A site built from neighboring helices asks two things of a binder: to cover the exposed hydrocarbon, and to accommodate the charged and polar groups scattered through it. Here the target is a TetR family transcriptional regulator from Parafrankia, and its site mixes isoleucine, leucine and alanine with arginine, glutamine and acidic residues. The binder is a helical miniprotein of 84 residues.

Target sequence: MIVERGVERASLRSIGVRAGSSRELPAYHFGSKEALIARLADRAQQQAIAAISAALDRAQRNRSDLTAFETLCVTMDTYLELFAAADAEARAVVVLWGASLPTESDLPVVHEVARLRHRELTGQIRAGQQDGSIRADVDPAAAAVVVMGMVRGAAAMSLAQPDAADPTQVRKLCGDAISAFLRGNDKSATGPA

Starting binder: SDEDVEKLLKKLKDLKKAAGPGGDPEKAKKIEDELQDIFDKDPEKKKKLAEYFMKHNGRVRYLAEAALYSDDPVSLFLVAAENA

Predicted structure:
């Protein structure tokens, strides 16, 4: 109970350290696997933070501010880029993430990663609803699930079927779909055009 | 105030230590709950902490912005603090 709740709120780094301590005797096989997954997730998160920060700095260089919509779009595009070009460790995290949904997860680290991403996306969408750059007529938590699903689905399918389509086109179309969804159905676009 | 941000940063540091190597999971849970209660009851303190990260550590700015509007900001602030 306490360990399970602690894992849900603990950082990815702390989860990996406890699992990697080798103190969990009956799970030395699972403990090693959980520690490896936590280390991969931590490295992937560090890479994502650095890449997203750099991409946001580039997007802001000639501007006074970005809307929350623009920030989210840069963030999602950066994730798509990282998943398409990721090293073996980052790609392994994506594969395990997909394999753990929703019936097979006995790895608390994978659930914590998914929960953290959902919190991040929900916050970004709500920020956009506040600044007017994202449609106001959707539940931000539900919208985050949809956006997360588009990115995960595009990444997972690109790994599973690498010859099905040009990954550059998949990335662009995924970004277009996310953008259209978050801006919503602008009736004026269908009318005056 | 600056004092509010200093107290929150100390709680995050204590949370990081309690949740990390050689830490105490029960203490970590308690600190997480205290932080969440503070943010639920006083959104201005959440805002001040987010602004601190945005002003002093641009690398984690987007996480701090997301945390400001999150129902569960503590995990996002912890990640921001760990990667600042």
């Amino acid at each position: 109970m306490i360990v399970e709740r602690g894992v849900e709120r603990a950082s990815l780094r702390s989860i990996g350290v406890r699992a990697g301590s080798s103190r969990e005797l009956p799970a030395y096989h699972f403990g090693s696997k959980e520690a490896l997954i936590a280390r991969l997730a931590d490295r992937a998160q560090q890479q994502a933070i650095a890449a997203i920060s750099a991409a946001l700095d580039r997007a802001q260089r000639n501007r006074s501010d970005l809307t929350a919509f623009e920030t989210l779009c840069v963030t999602m595009d950066t994730y798509l880029e990282l998943f398409a070009a990721a090293d073996a460790e980052a790609r392994a995290v994506v594969v395990l993430w997909g394999a753990s949904l929703p019936t097979e997860s006995d790895l608390p680290v994978v659930h914590e990663v998914a929960r953290l991403r959902h919190r991040e996306l929900t916050g970004q969408i709500r920020a956009g609803q506040q600044d007017g750059s994202i449609r106001a007529d959707v539940d931000p938590a539900a919208a985050a699930v949809v956006v997360m699903g588009m990115v995960r689905g595009a990444a997972a399918m690109s790994l599973a079927q690498p010859d099905a389509a040009d990954p550059t086109q998949v990335r662009k179309l995924c970004g277009d779909a996310i953008s259209a969804f978050l801006r919503g159905n602008d009736k004026s676009a269908t009318g005056p055009a | 105030s600056d004092e509010d941000v200093e107290k929150l940063l100390k709680k995050l540091k204590d949370l990081k230590k309690a949740a990390g190597p050689g830490g105490d999971p029960e203490k970590a849970k308690k600190i997480e709950d205290e932080l969440q209660d503070i943010f639920d009851k006083d959104p201005e303190k959440k805002k001040k902490l987010a602004e601190y990260f945005m002003k002093h550590n641009g690398r984690v700015r987007y996480l701090a912005e997301a945390a400001l509007y999150s129902d569960d900001p503590v995990s996002l602030f912890l990640v921001a603090a760990e990667n600042a």

Every structure and every effect on binding described here comes from computation, not experiment.

The starting design engages the target mainly through its fourth and fifth helices. On helix 4, Tyr62 lies against target Ile52 and Leu56, Leu63 against target Ile49 and Glu120, and Tyr69 along the target surface from Gly123 to Gln130. On helix 5, Leu76 and Val79 meet target Leu116. Between these helices, Asp71 and Asp72 form salt bridges with target Arg126 and Arg119, respectively. Each round mutates the binder and compares it with the parent, the best design so far.

Round 1 combines Pro25→Ile with Ala66→Leu, and the variant comes out far behind in the prediction. Pro25, on helix 2, has no stable contact with the target, whereas Ala66, on helix 4, rests against target Glu120 and Gly123. The mutant cannot be placed reliably on the target. An alanine facing a glycine lets two helices approach closely, so leucine may be too large, although replacing the proline could also affect the fold.

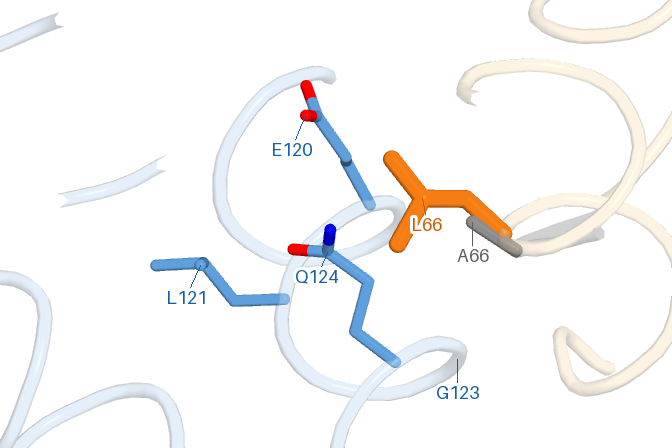
Ala66→Leu overlaid on the parent's pose near target Glu120 and Gly123, with the old side chain gray, the new one orange and target residues blue. Throughout, dashed lines are the polar contacts of just the one model drawn; only those that persist from model to model count as bonds in the text.

In round 2, Glu26→Phe and Tyr62→Phe are predicted to be strongly deleterious. Glu26 is on helix 2, outside the interface. Phenylalanine at 62 retains the ring that meets target Ile52 and Leu56, but no dependable complex emerges. Either the missing hydroxyl or the new hydrophobic group on helix 2 could be responsible.

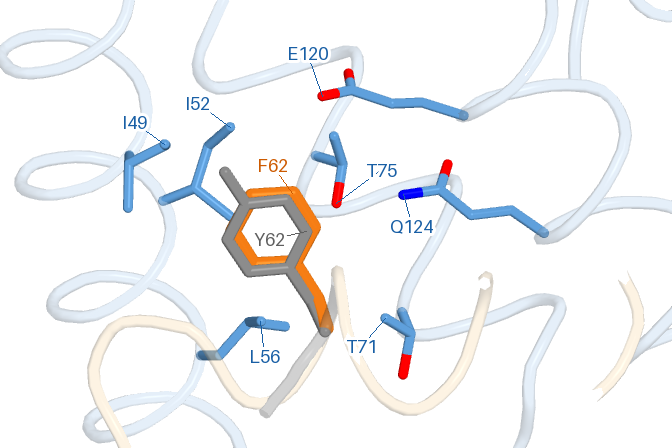
Tyr62→Phe among target Ile52, Leu56, Thr71 and Gln124.

Round 3 introduces Ala66→Phe and Ser75→Tyr, and predicted affinity decreases sharply. Both replace a small side chain with an aromatic ring: Ala66 faces target Glu120 and Gly123, and Ser75, on helix 5, hydrogen-bonds to target Arg119. The binding mode becomes uncertain, plausibly because one or both rings hold the surfaces apart.

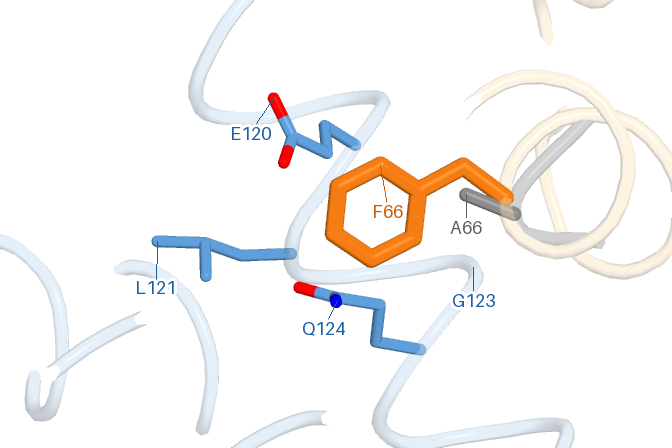
Ala66→Phe overlaid on the parent's pose beside target Glu120 and Gly123.

Round 4 makes Glu26→Asp and Glu32→Asp, a pair expected to hurt greatly. Neither helix 2 glutamate touches the target consistently, so the contacts do not explain why the variant lacks a well-defined pose. Aspartate preserves the charge but is a poorer helix former, which may matter here.

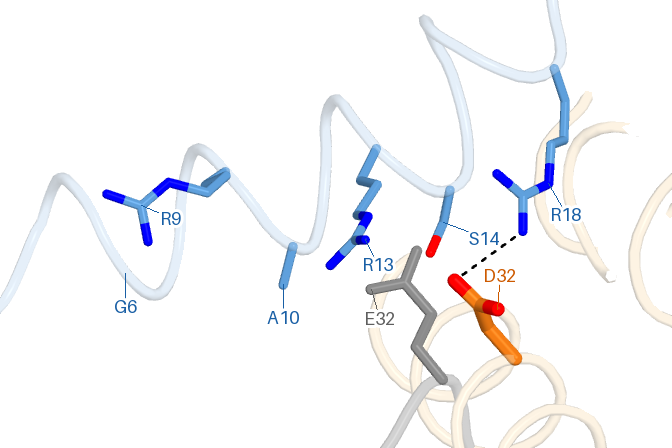
Glu32→Asp with target Arg9, Ala10 and Arg13.

With Arg61→Glu and Glu82→Leu, round 5 falls far behind in the prediction. Arg61, on helix 4, hydrogen-bonds to target Gln60, while Glu82, on helix 5, has no regular partner. No reliable pose remains. Glutamate is shorter than arginine and cannot donate a hydrogen bond when ionized, and its charge may be unwelcome near target Asp57, though the leucine could also contribute.

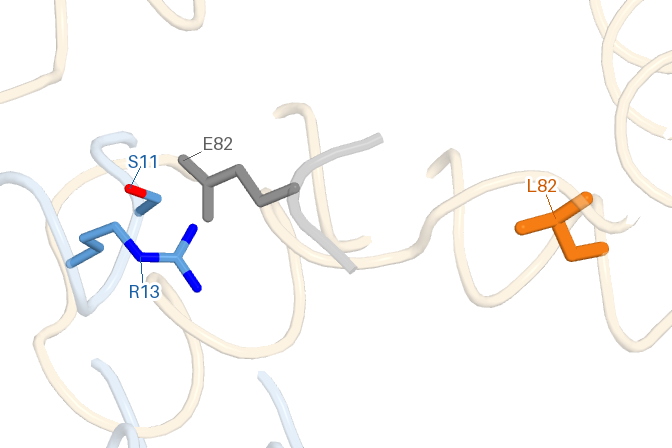
Glu82→Leu overlaid on the parent's pose, with target Ser11 and Arg13.

Round 6 pairs Met54→Lys with Leu63→Asn, and predicted affinity increases. Position 54, on helix 3, has no lasting target contact before or after. Asn63 gives up the leucine's contact with target Ile49 and only grazes target Glu120.

The binder also shifts. Its Lys29 now meets target Ala10, its Glu32 forms a salt bridge with target Arg13, and its Gly58 backbone hydrogen-bonds to target Asp57. In exchange, Tyr62 leaves target Ile52, Tyr69 leaves target Gly123, and Asp71 loses its bridge to target Arg126. The gain seems to arise from this repositioning and cannot be assigned to either mutation. Both are carried into the new parent.

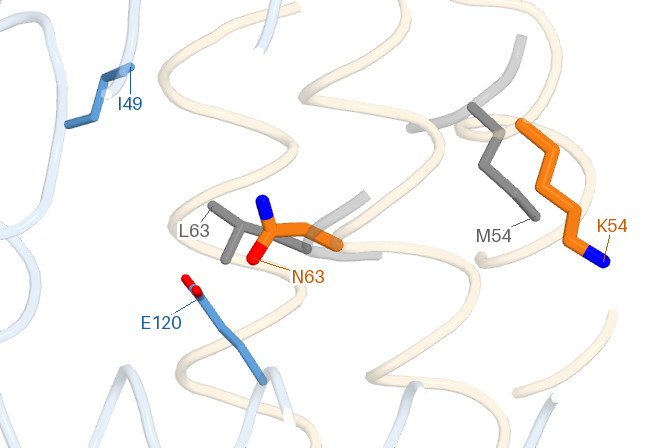
Leu63→Asn and Met54→Lys, with target Ile49 and Glu120.

Round 7 applies Lys46→Leu and Glu65→Arg, which are predicted to be highly deleterious. Lys46, on helix 3, is not an interface residue. Glu65, on helix 4, hydrogen-bonds to target Gln124 and touches target Ala127, but lies near the like charge of target Asp131. Arginine should relieve that repulsion, yet the variant finds no convincing placement. The contacts do not reveal which mutation is responsible.

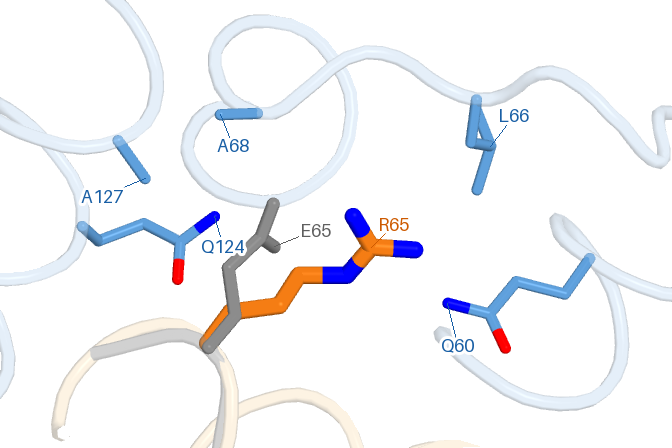
Glu65→Arg overlaid on the parent's pose near target Leu66, Ala68, Gln124 and Ala127.

In round 8, Lys16→Tyr with Glu32→Asp produces a large decrease in predicted affinity. Lys16, on helix 1, makes no persistent contact, but Glu32 in this parent is paired with target Arg13. The mutant's position is unresolved. Aspartate might be too short for the bridge, but it also accompanied a loss in round 4, when there was no bridge to break, so reach cannot be the whole explanation.

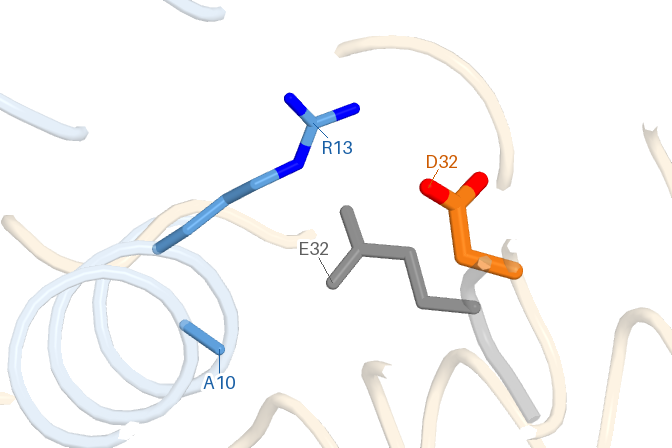
Glu32→Asp overlaid on the parent's pose beside target Ala10 and Arg13.

Round 9 tests Glu65→Phe and Glu82→Asp, and the prediction puts the variant far behind. Phenylalanine cannot reproduce the hydrogen bond from Glu65 to target Gln124. Glu82 in this parent lies against target Ser21 and Arg23, with a backbone hydrogen bond to the latter, and shortening it may disturb that fit. With no trustworthy pose for the mutant, both explanations remain tentative.

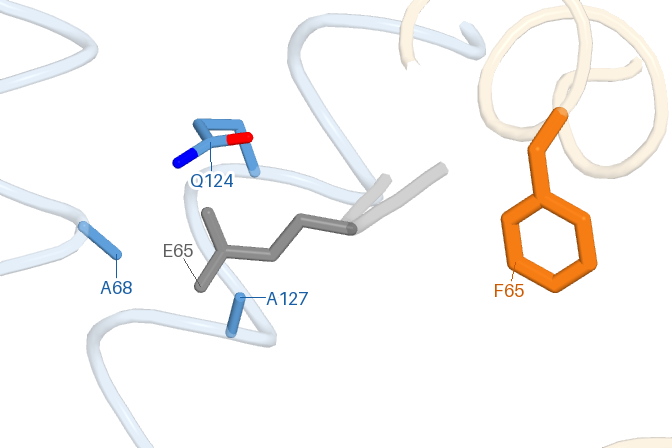
Glu65→Phe overlaid on the parent's pose near target Ala68, Gln124 and Ala127.

The mutations of round 10, Ser75→Arg and Leu76→Tyr, are expected to hurt severely. In the parent, Ser75 hydrogen-bonds to target Arg119, and Leu76 sits against target Arg119 and Glu120. The variant has no settled binding mode. Arginine at 75 would bring two positive charges together, and tyrosine may crowd the space that leucine fills.

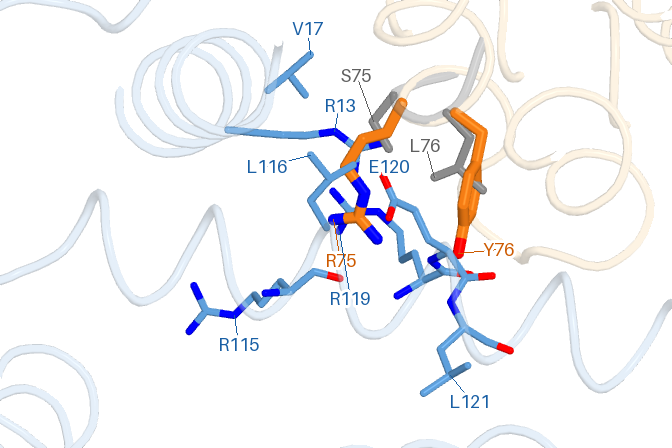
Leu76→Tyr and Ser75→Arg overlaid on the parent's pose, with target Leu116, Arg119 and Glu120.

Round 11 combines Asn63→Leu with Glu65→Arg, and the variant comes out far ahead in the prediction. The restored Leu63 again covers target Ile49 and Glu120. Arg65 gives up the glutamate's hydrogen bond to target Gln124, donates one to the backbone of target Leu66, and lies against target Ala68 and Ala127. Arginine suits this spot, with a hydrocarbon stem for the alanines and a polar tip for the backbone, and it removes the negative charge near target Asp131.

The binder moves again, abandoning the contacts that Lys29, Glu32 and Gly58 gained in round 6. Tyr62 returns to target Ile52, Lys54 forms a salt bridge with target Asp65, and Arg61 forms one with target Asp57. Since Arg65 was also present in round 7, its value may depend on having Leu63, or may have been masked there by Lys46→Leu. Both mutations pass into the new parent, along with Lys54.

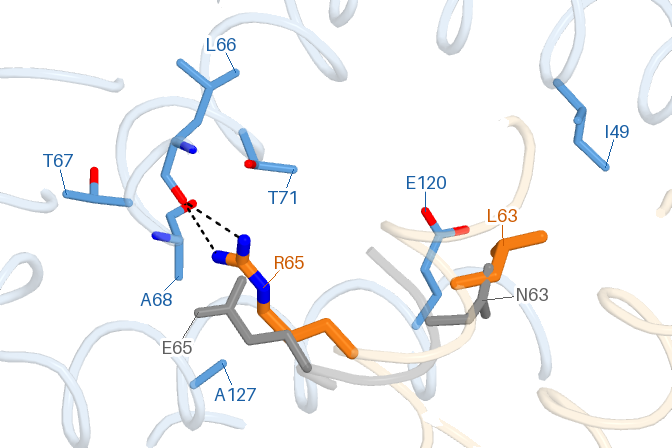
Glu65→Arg and Asn63→Leu with target Ile49, Leu66, Ala68, Glu120 and Ala127.

For round 12, Tyr62→Phe and Arg65→Asn, predicted affinity decreases steeply. The pose shifts, and the ring at 62 leaves target Ile52 and Leu56 for target Thr71, Glu120 and Gln124. Asn65 only brushes target Ala68, Gln124 and Ala127, apparently too short to reach the backbone of target Leu66. The bridge from Lys54 to target Asp65 also disappears, so the loss may be spread across several interactions.

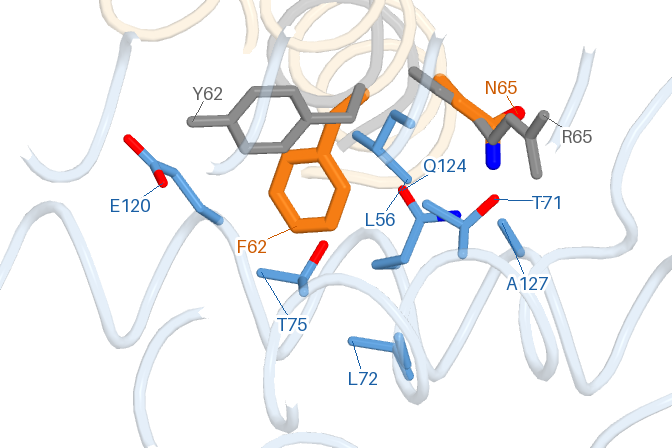
Tyr62→Phe and Arg65→Asn with target Leu56, Thr71, Glu120, Gln124 and Ala127.

Round 13 brings Arg59→Lys and Asp72→Leu, together predicted to be strongly deleterious. Both positions are in loops. Arg59 only skims target Ile49, Ala50 and Ser53, and lysine conserves its charge, whereas leucine cannot replace the salt bridge from Asp72 to target Arg119. That makes position 72 the likelier, though unproven, reason that no clear pose is found.

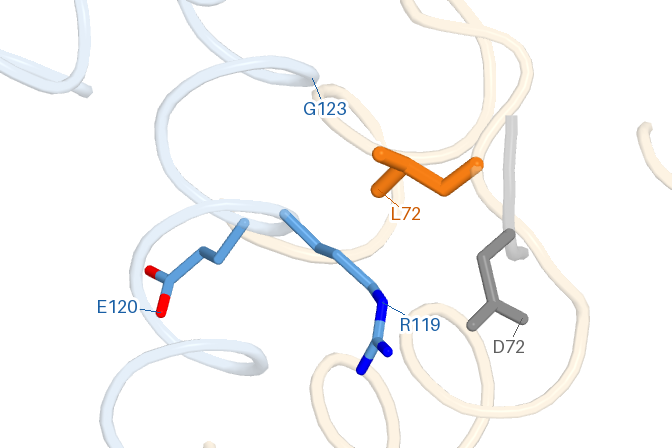
Asp72→Leu overlaid on the parent's pose beside target Arg119 and Glu120.

In round 14, Tyr62→Val and Leu63→Arg leave the variant far behind in the prediction. These neighbors cover the hydrophobic strip of target Ile49, Ile52 and Leu56, and the double mutant cannot be positioned with any certainty. Valine probably covers too little of the strip, while arginine brings a charge to it, albeit near target Glu120.

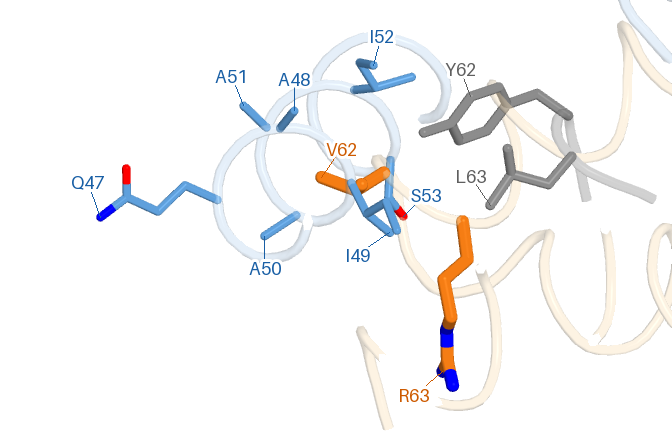
Tyr62→Val and Leu63→Arg overlaid on the parent's pose, with target Ile49, Ile52 and Ser53.

Round 15 makes Asp71→Asn and Ser75→Gln, which are expected to hurt substantially. Locally little changes: position 71 remains in glancing contact with target Arg126, and position 75 with target Leu116 and Arg119. The binder as a whole moves, however. Asn57 hydrogen-bonds to target Ser53, the Gly58 backbone bonds to target Asp57, and Arg59 settles against target Ile49. Meanwhile Lys54 loses target Asp65, Tyr62 loses target Ile52, and Leu63 loses target Ile49. The exchange appears to be a poor one, though the local contacts do not explain what drives it.

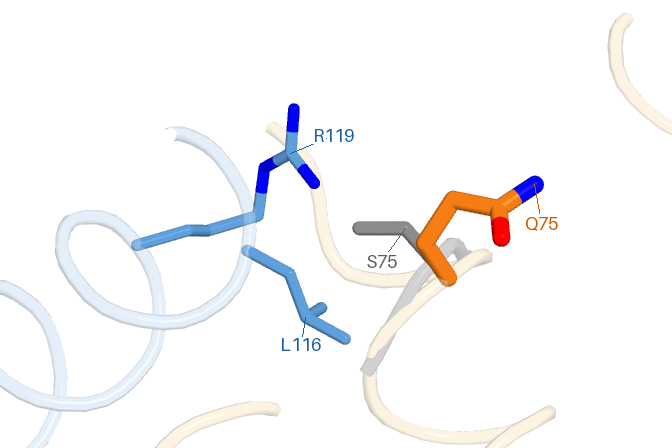
Ser75→Gln beside target Leu116 and Arg119.

Round 16 joins Tyr62→Arg to Ala66→Leu, with a large fall in predicted affinity. Arginine replaces the ring over target Ile52 and Leu56 with a flexible, charged chain, and leucine adds bulk opposite target Glu120 and Gly123. Either could account for the absence of a credible complex.

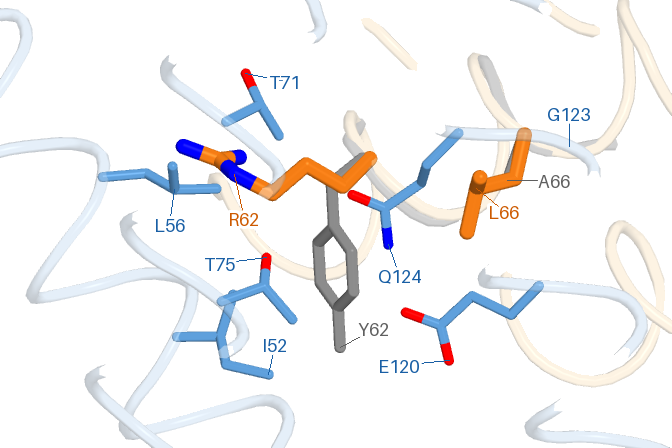
Tyr62→Arg and Ala66→Leu overlaid on the parent's pose, with target Ile52, Leu56, Glu120 and Gly123.

In round 17, Ser70→Pro and Asn83→Tyr are predicted to be highly deleterious. Ser70, in the loop after helix 4, lightly touches target Arg119 and Arg126, and Asn83, at the end of helix 5, rests on target Ile49. The mutant's placement is indeterminate. Proline may distort the loop that carries Asp72, or tyrosine may be too bulky at 83.

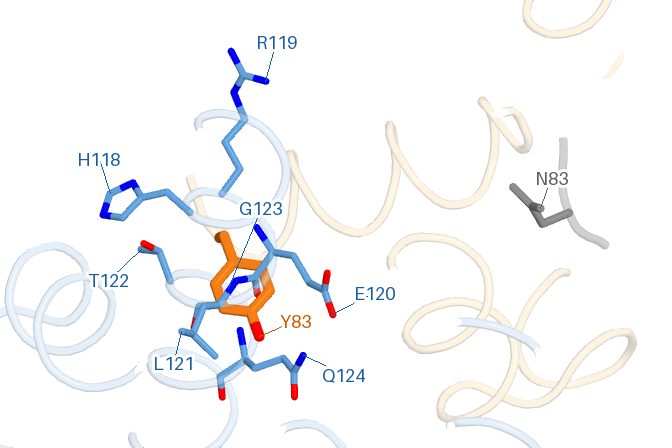
Asn83→Tyr overlaid on the parent's pose, with target Arg119, Glu120 and Gly123.

The best design is the product of round 11. It differs from the start only by Met54→Lys and Glu65→Arg, comes out far ahead of it in the prediction, and has a confidently modelled interface.

Final binder: SDEDVEKLLKKLKDLKKAAGPGGDPEKAKKIEDELQDIFDKDPEKKKKLAEYFKKHNGRVRYLARAALYSDDPVSLFLVAAENA

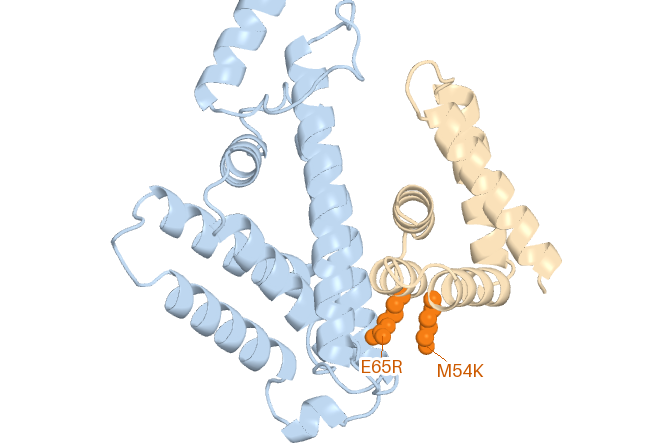
The final complex, with the target pale blue, the binder pale orange and the side chains that differ from the start shown as orange spheres.

For this target, the predictions favor a closely fitted hydrophobic center on helices 4 and 5. Tyrosine at 62 and leucine at 63 cover target Ile49, Ile52 and Leu56, and a small residue at 66 faces target Gly123. Tyr69 extends the contact toward target Gln130, Leu76 and Val79 cover target Leu116, and Asn83 rests on target Ile49. Around this center, the favored arrangement has long basic side chains on one flank: Lys54 for target Asp65, Arg61 for target Asp57 and Gln60, and Arg65 for the backbone of target Leu66. On the other, Asp72 complements target Arg119.

The predictions disfavor variants with added bulk at 66, 75 or 76, a replacement for Tyr62, or loss of the native charge at 61 or 72. Because the mutations came in pairs, these preferences are inferences, and the best supported are those that recur with different partners: keep Tyr62, and keep positions 66 and 75 small.